Biochemist: The site on this Hpt domain-containing protein from Hyphomicrobiales is mostly helical, with arginines and histidines beside a stretch rich in glycine and alanine. A nanobody has to accommodate both charged groups and a surface with few side chains to grip.

The target is: MSGPTSGSIHNRFRKRCRREHDWIDELINRNEPLSSDEEAELILRVHSLAGAGGTFGYPEISERALRTEQVMRETSCTGPESREAVEALLQALEAAAEE

The starting nanobody is: QVQLQESGGGLVQAGGSLRLSCTASGRTFSIYAAGWFRQAPGKDREFVAAIMWSDGSTDNAGSVKGRFTISRDNAKNTVYLQMNSLKPEDTAVYYCAALVIIDPSIELYDQYWGQGTQVTVSS

In silico complex, binder last:
């Protein structure tokens, strides 16, 4: 292992990526509308992923999380643009979790 | 709002040392983690080192392992990067970043970046 993928901080962040991936994936794909509390929590956790990704050396997570947050705030959390952005974010989270 | 200020950059000969500092200031805040990044001309910004504020655990990029040490001073809200055995390829603008706690129950943080400090290593 090399670079940001080898230490204890990276292990903690990779575990968070797995948890966030699973939580977001389940929330977006269930057959129920999101409550306003769920929407707010989703946006805040996506915002936090953007910051953590940048700080722990995962720029693709940071970039995709920022895009996801922007689209969710400008349109809706579950509209087609947001679902496309979430899918890209989920791919980056899965890649980080599997390192 | 939190503001980050780097200092300690400059020109140094290969084999030399520099110590970078980054101080966070603002109204009441708590740091979750901090890190150093660098960007050489024409290259992407790359991770250098990170530190967890609570227990002081650290990670370093492989390219600087054994040469650079990240540390922090909780009382001063300051993170340091001790750079030893510097090489010309370490030449870059070095940026400090910090994650500040908003709501720890859902791991909600805000990220802040400094303006960067130039490190130039001559042969």
């Amino acid at each position: 292992m090399s670079g940001p993928t080898s230490g204890s901080i990276h292990n903690r962040f990779r575990k968070r990526c797995r948890r966030e991936h699973d939580w977001i994936d389940e929330l977006i794909n269930r057959n129920e509308p999101l409550s306003s509390d769920e929407e707010a929590e989703l946006i805040l956790r996506v915002h936090s992923l953007a910051g953590a990704g940048g700080t722990f050396g995962y720029p693709e997570i940071s970039e995709r999380a920022l895009r996801t947050e922007q689209v969710m705030r400008e349109t809706s959390c579950t509209g087609p643009e947001s679902r496309e952005a979430v899918e890209a974010l989920l791919q980056a989270l899965e890649a980080a979790a599997e390192e | 709002q939190v503001q980050l200020q780097e200092s300690g950059g400059g020109l140094v000969q290969a084999g030399g040392s520099l110590r970078l500092s980054c101080t966070a200031s603002g109204r009441t805040f708590s740091i979750y983690a901090a890190g150093w990044f660098r960007q050489a001309p024409g290259k992407d910004r790359e991770f250098v080192a990170a530190i967890m504020w609570s227990d002081g655990s650290t990670d370093n990029a492989g390219s600087v392992k054994g040469r650079f040490t990240i540390s922090r001073d909780n009382a001063k809200n300051t993170v340091y990067l001790q750079m030893n055995s510097l090489k010309p390829e370490d030449t870059a603008v070095y940026y400090c970043a910090a994650l500040v706690i908003i709501d720890p129950s859902i791991e909600l943080y805000d990220q802040y970046w400094g303006q960067g400090t130039q490190v130039t290593v001559s042969s």

Structural biologist: All the structures and binding changes here are computed predictions, not observations. Numbering runs sequentially along each chain, without an antibody scheme. Each replacement is made in the reference, the best binder so far, and judged against it.

Biochemist: D55→Q in CDR2: keep or toss?

Structural biologist: Toss; predicted binding worsens. The binder's D55 forms a salt bridge with target R12. Glutamine cannot supply that charge, which may be the reason, though the variant has no reliable pose to inspect.

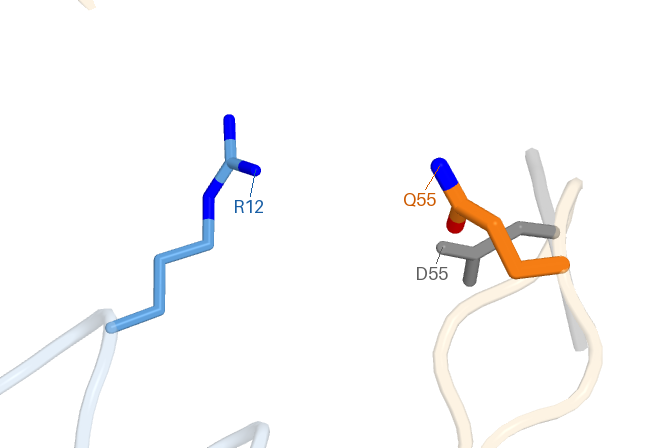
D55→Q near target R12, with the old side chain gray, the new one orange and target residues blue. In every panel, a dashed line is a polar contact in that particular model; a bond that most other predictions lack is treated as absent in the text.

Biochemist: Judge S57→Y, also in CDR2: does binding drop?

Structural biologist: Yes, it is predicted to drop. The serine only grazes target S8, I9 and R12. A tyrosine ring may be too large there, but the modelled complex is too uncertain to say.

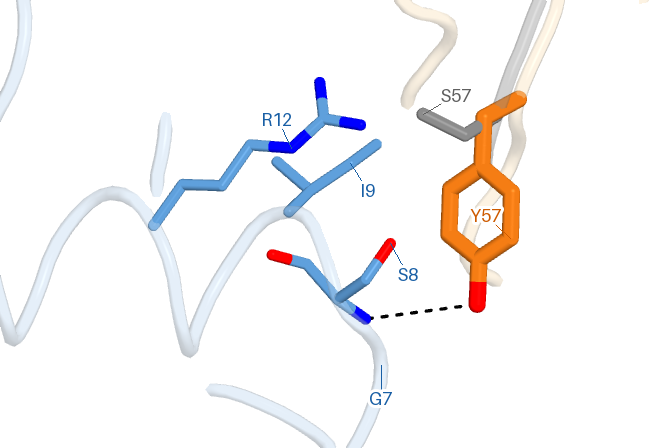
S57→Y with target G7, S8, I9 and R12.

Biochemist: What would you expect from D59→F in the same loop?

Structural biologist: Expect weaker binding. The aspartate lies against target G7, I9 and H10, hydrogen bonding to H10 and the backbone of S8, I9 and H10. Phenylalanine adds bulk and cannot accept those bonds. With no trustworthy pose, this variant cannot separate the two effects.

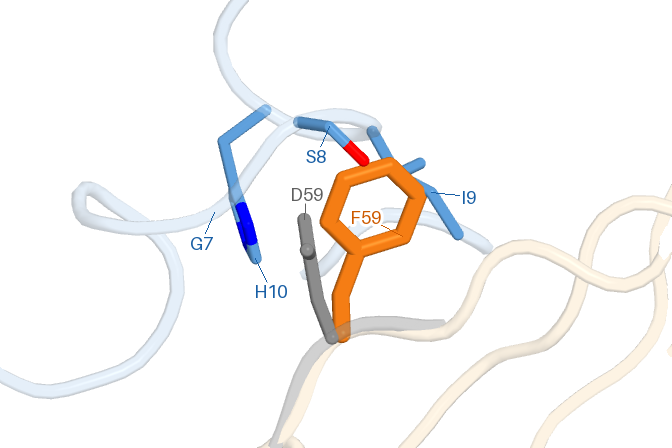
D59→F, laid onto the earlier design's pose, with target G7, S8, I9 and H10.

Biochemist: Weaker or stronger with D55→Y?

Structural biologist: Weaker, by prediction, and again the pose is unresolved. Glutamine and tyrosine differ in shape but both remove the charge facing target R12, which suggests that the salt bridge matters.

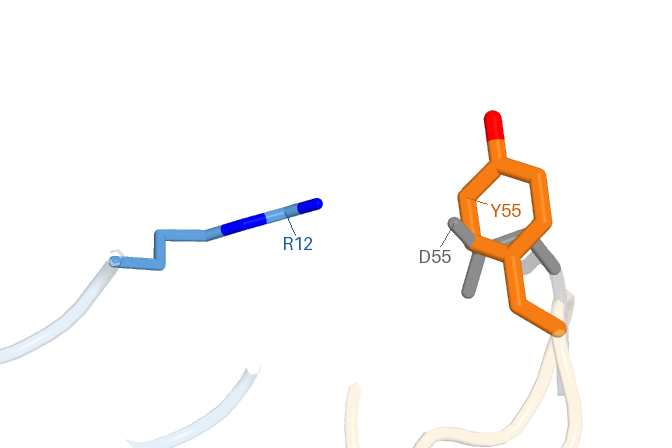
D55→Y with target R12.

Biochemist: Keep or toss L99→T, in CDR3?

Structural biologist: Toss; computed binding falls. The leucine covers target G51, A52, T55 and F56, a largely nonpolar patch. Threonine is shorter and more polar, so it probably covers that patch poorly, though its placement is uncertain.

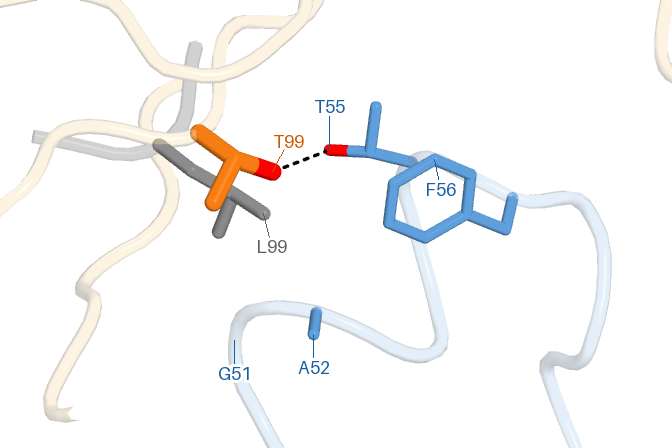
L99→T with target G51, A52, T55 and F56.

Biochemist: Does binding drop with A34→H in CDR1?

Structural biologist: Yes, in the model. The alanine makes only glancing contact with target T55, and the variant gives no dependable pose. Histidine might crowd the nanobody's own structure, but the contacts don't explain the result.

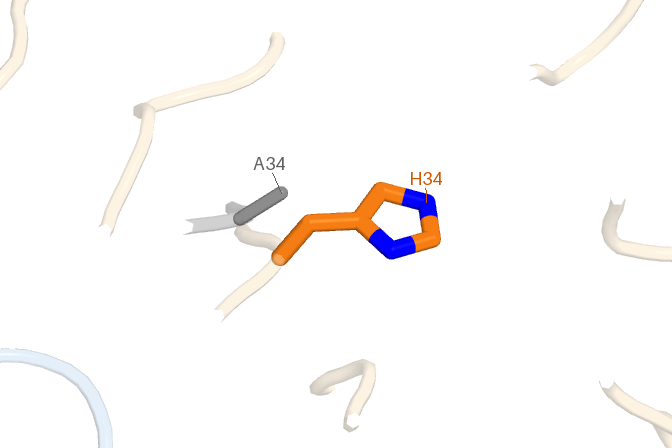
A34→H, with no target residue close enough to be drawn.

Biochemist: What should I expect from A97→P, at the base of CDR3?

Structural biologist: Expect stronger binding, probably. Alanine scarcely reaches target T55, whereas proline rests against it. The ring adds a little nonpolar surface and restricts the backbone, and either could help. This variant becomes the reference.

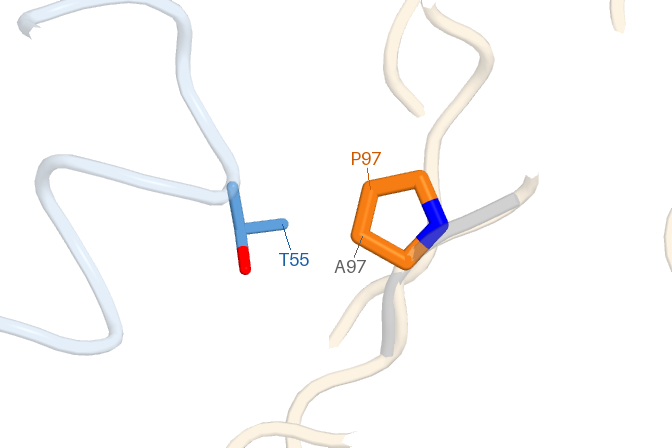
A97→P with target T55.

Biochemist: Weaker or stronger with Q111→Y, further along CDR3?

Structural biologist: Much stronger, the model predicts. Glutamine touches target G51 and G54 and hydrogen bonds to T55 and the G51 backbone. Tyrosine gives up those bonds and lies against target H47, A50 and G51. Small residues leave the helix exposed, which plausibly suits a broad ring.

Elsewhere, binder A50 meets target F56 and binder L108 meets target R45, while binder F37 leaves target T55 and G57. The replacement is carried forward.

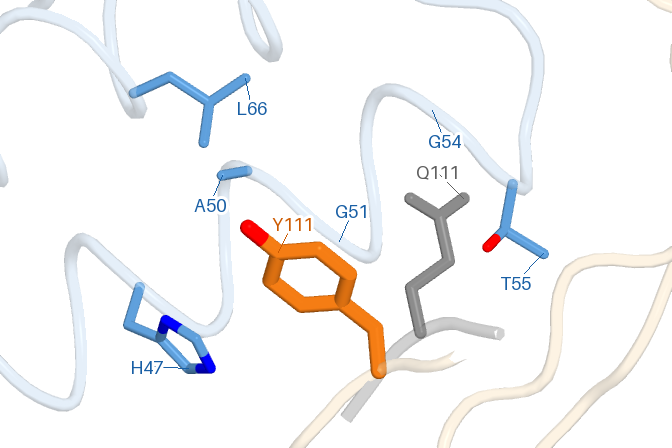
Q111→Y with target H47, A50, G51, G54, T55 and L66.

Biochemist: Then Y111→N: keep or toss?

Structural biologist: Toss; predicted binding worsens sharply. Asparagine retains contact with target G51 but loses H47 and A50. Both amides fare worse than tyrosine here, so covering the surface seems to be what counts.

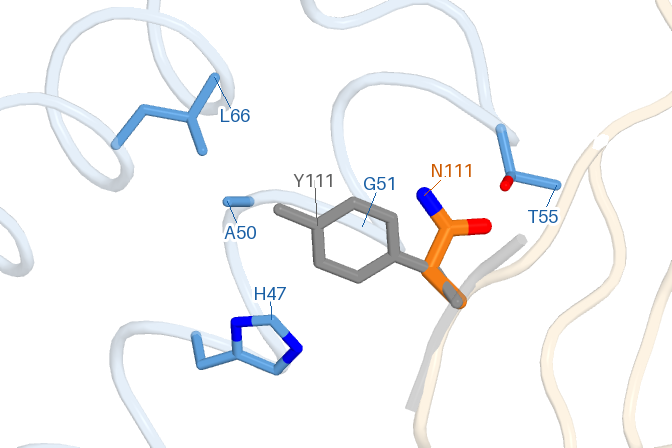
Y111→N with target H47, A50, G51, T55 and L66.

Biochemist: Judge L99→M: does binding fall?

Structural biologist: Yes, it falls in the prediction. Methionine still reaches target A52, T55 and F56 but misses G51, and binder L108 loses target R45. Being nonpolar is apparently not enough, and leucine's branched shape may fit better.

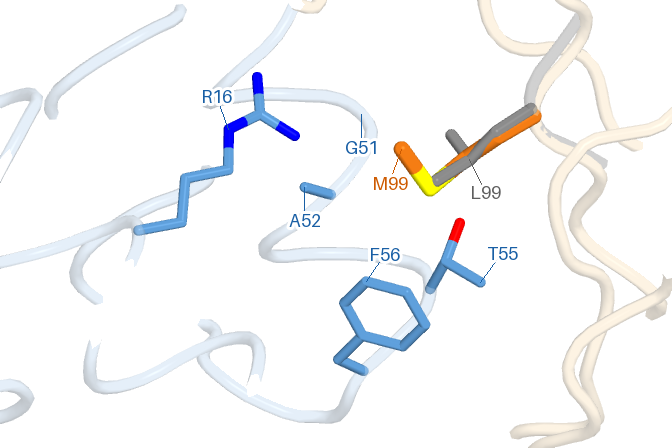
L99→M with target R16, G51, A52, T55 and F56.

Biochemist: What would you expect with D59→G?

Structural biologist: Expect roughly unchanged binding, so the reference stays. Glycine loses the aspartate's hydrogen bonds and only brushes target I9, and binder E107 loses its salt bridge to target R16. The contacts don't explain why that costs so little. It does suggest that phenylalanine's trouble here is bulk more than missing bonds.

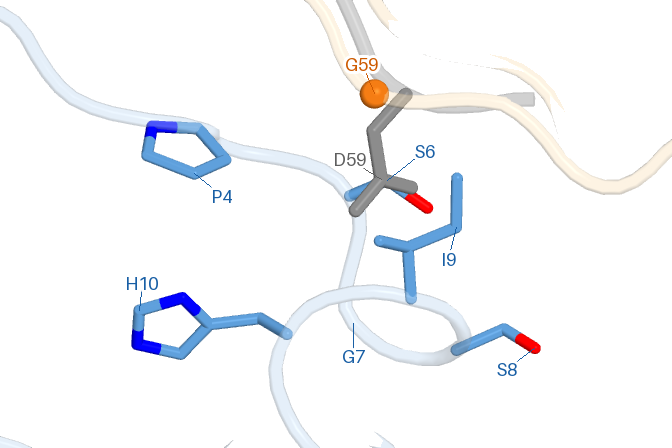
D59→G with target P4, S6, G7, S8, I9 and H10.

Biochemist: Is the binder weaker or stronger with L99→K?

Structural biologist: Far weaker, as computed, with no credible pose. Lysine would bring a positive charge to the patch leucine covers around target A52 and F56, near R16. Burying it there is probably costly.

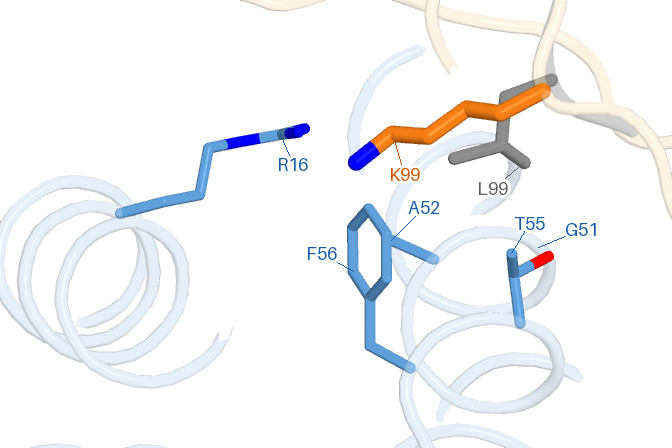
L99→K, laid onto the earlier design's pose, with target R16, G51, A52, T55 and F56.

Biochemist: P97→L: keep or toss?

Structural biologist: Toss; modelled binding weakens. Leucine is larger, yet it only skims target G51 and T55, losing proline's closer fit to T55. Binder F37 gains target G54 and T55, binder F47 shifts from target F56 and G57 to T55, and binder A50 loses F56. Proline beats both a smaller and a larger residue, which points to its shape or rigidity.

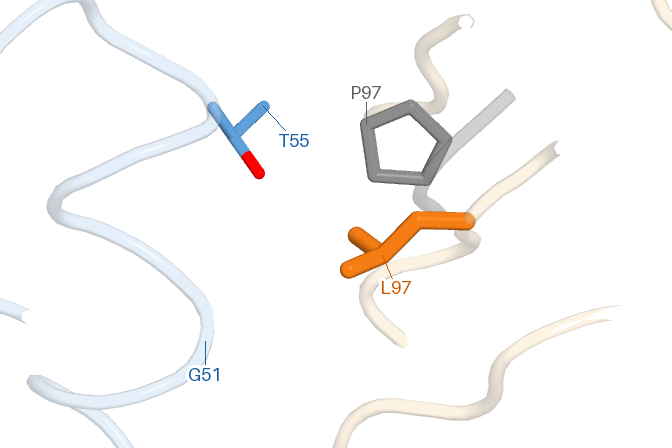
P97→L with target G51 and T55.

Biochemist: Does D110→K, in CDR3, make binding drop?

Structural biologist: Yes, the predicted drop is large. Aspartate hydrogen bonds to target H47, which lysine hardly contacts. Losing that acceptor and reversing the charge near an arginine-rich surface could both contribute.

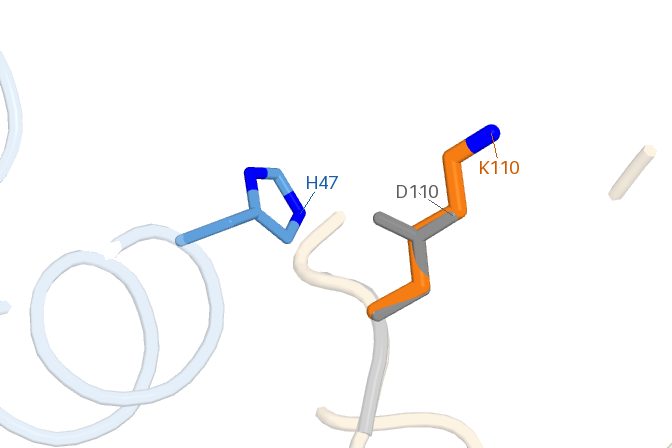
D110→K with target H47.

Biochemist: And what would you expect from its neighbor, Y109→H?

Structural biologist: Expect stronger binding. Like tyrosine, histidine hydrogen bonds to target R16, sits against S48 and A52, and bonds to S48 through its backbone. It also nestles against R16, although binder E107 loses its backbone hydrogen bond to S48. The smaller ring may fit more snugly beside the arginine. This is now the reference.

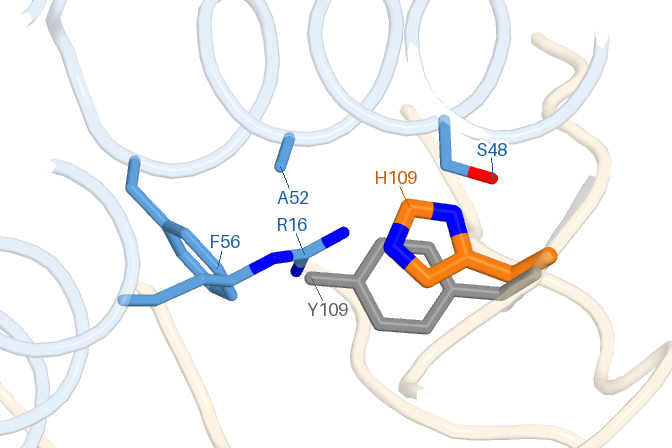
Y109→H with target R16, S48, A52 and F56.

Biochemist: Weaker or stronger with E107→P, in the same loop?

Structural biologist: Much weaker, by prediction. Glutamate forms salt bridges with target R16 and R19, and also lies along R16 and bonds to it through the backbone. Proline keeps no lasting contact with the target.

Binder I106 also loses target E41. Binder H109 loses its packing against R16 and trades its backbone bond to S48 for another hydrogen bond to that serine. Lost charge and a distorted loop may share the blame.

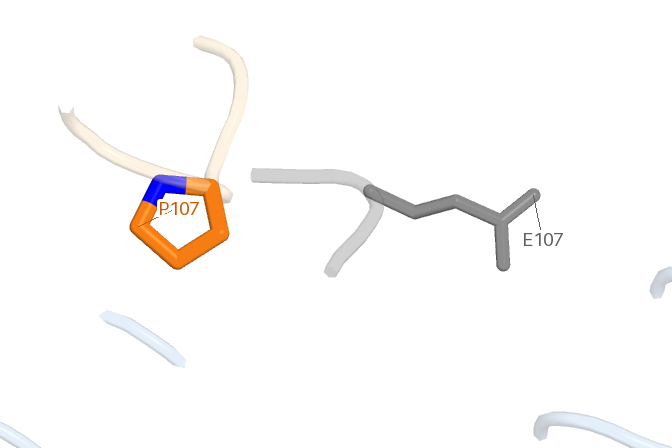
E107→P, with the old binder laid onto the new pose and no target residue close enough to be drawn.

Biochemist: Which design comes out best overall?

Structural biologist: The one with A97→P + Y109→H + Q111→Y, all in CDR3. Its modelled interface is confident, and its predicted binding is far better than that of the starting nanobody.

Its sequence is: QVQLQESGGGLVQAGGSLRLSCTASGRTFSIYAAGWFRQAPGKDREFVAAIMWSDGSTDNAGSVKGRFTISRDNAKNTVYLQMNSLKPEDTAVYYCPALVIIDPSIELHDYYWGQGTQVTVSS

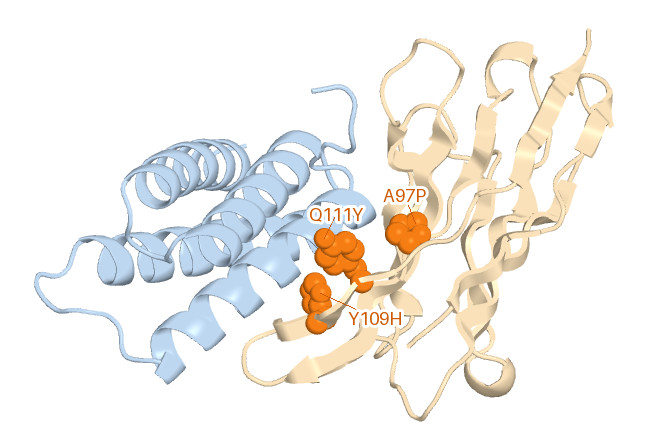
The final complex, with the target pale blue, the binder pale orange and side chains that differ from the start as orange spheres.

Biochemist: So what does this target want from a binder?

Structural biologist: The predictions favor close, shape-matched coverage of its glycine- and alanine-rich helix. That means an aromatic ring at binder position 111 over target H47, A50 and G51, leucine at 99 over G51, A52, T55 and F56, and proline at 97 against T55. Binder A33, F47, A50 and M52 also surround target F56, though none is varied here.

Around that patch they favor acids facing the target's basic residues: binder D55 at R12, E107 at R16 and R19, and D110 at H47. Histidine is preferred to tyrosine at binder 109, beside target R16 and S48.

They disfavor lysine at binder 99 or 110, proline at 107, amides at 111, loss of the charge at 55, and bulky rings at 34, 57 or 59, though the evidence at 55 and for those rings comes from uncertain poses. Hydrogen bonds alone are a poor guide: those at 59 appear dispensable, and predicted binding improves when a ring displaces those at 111.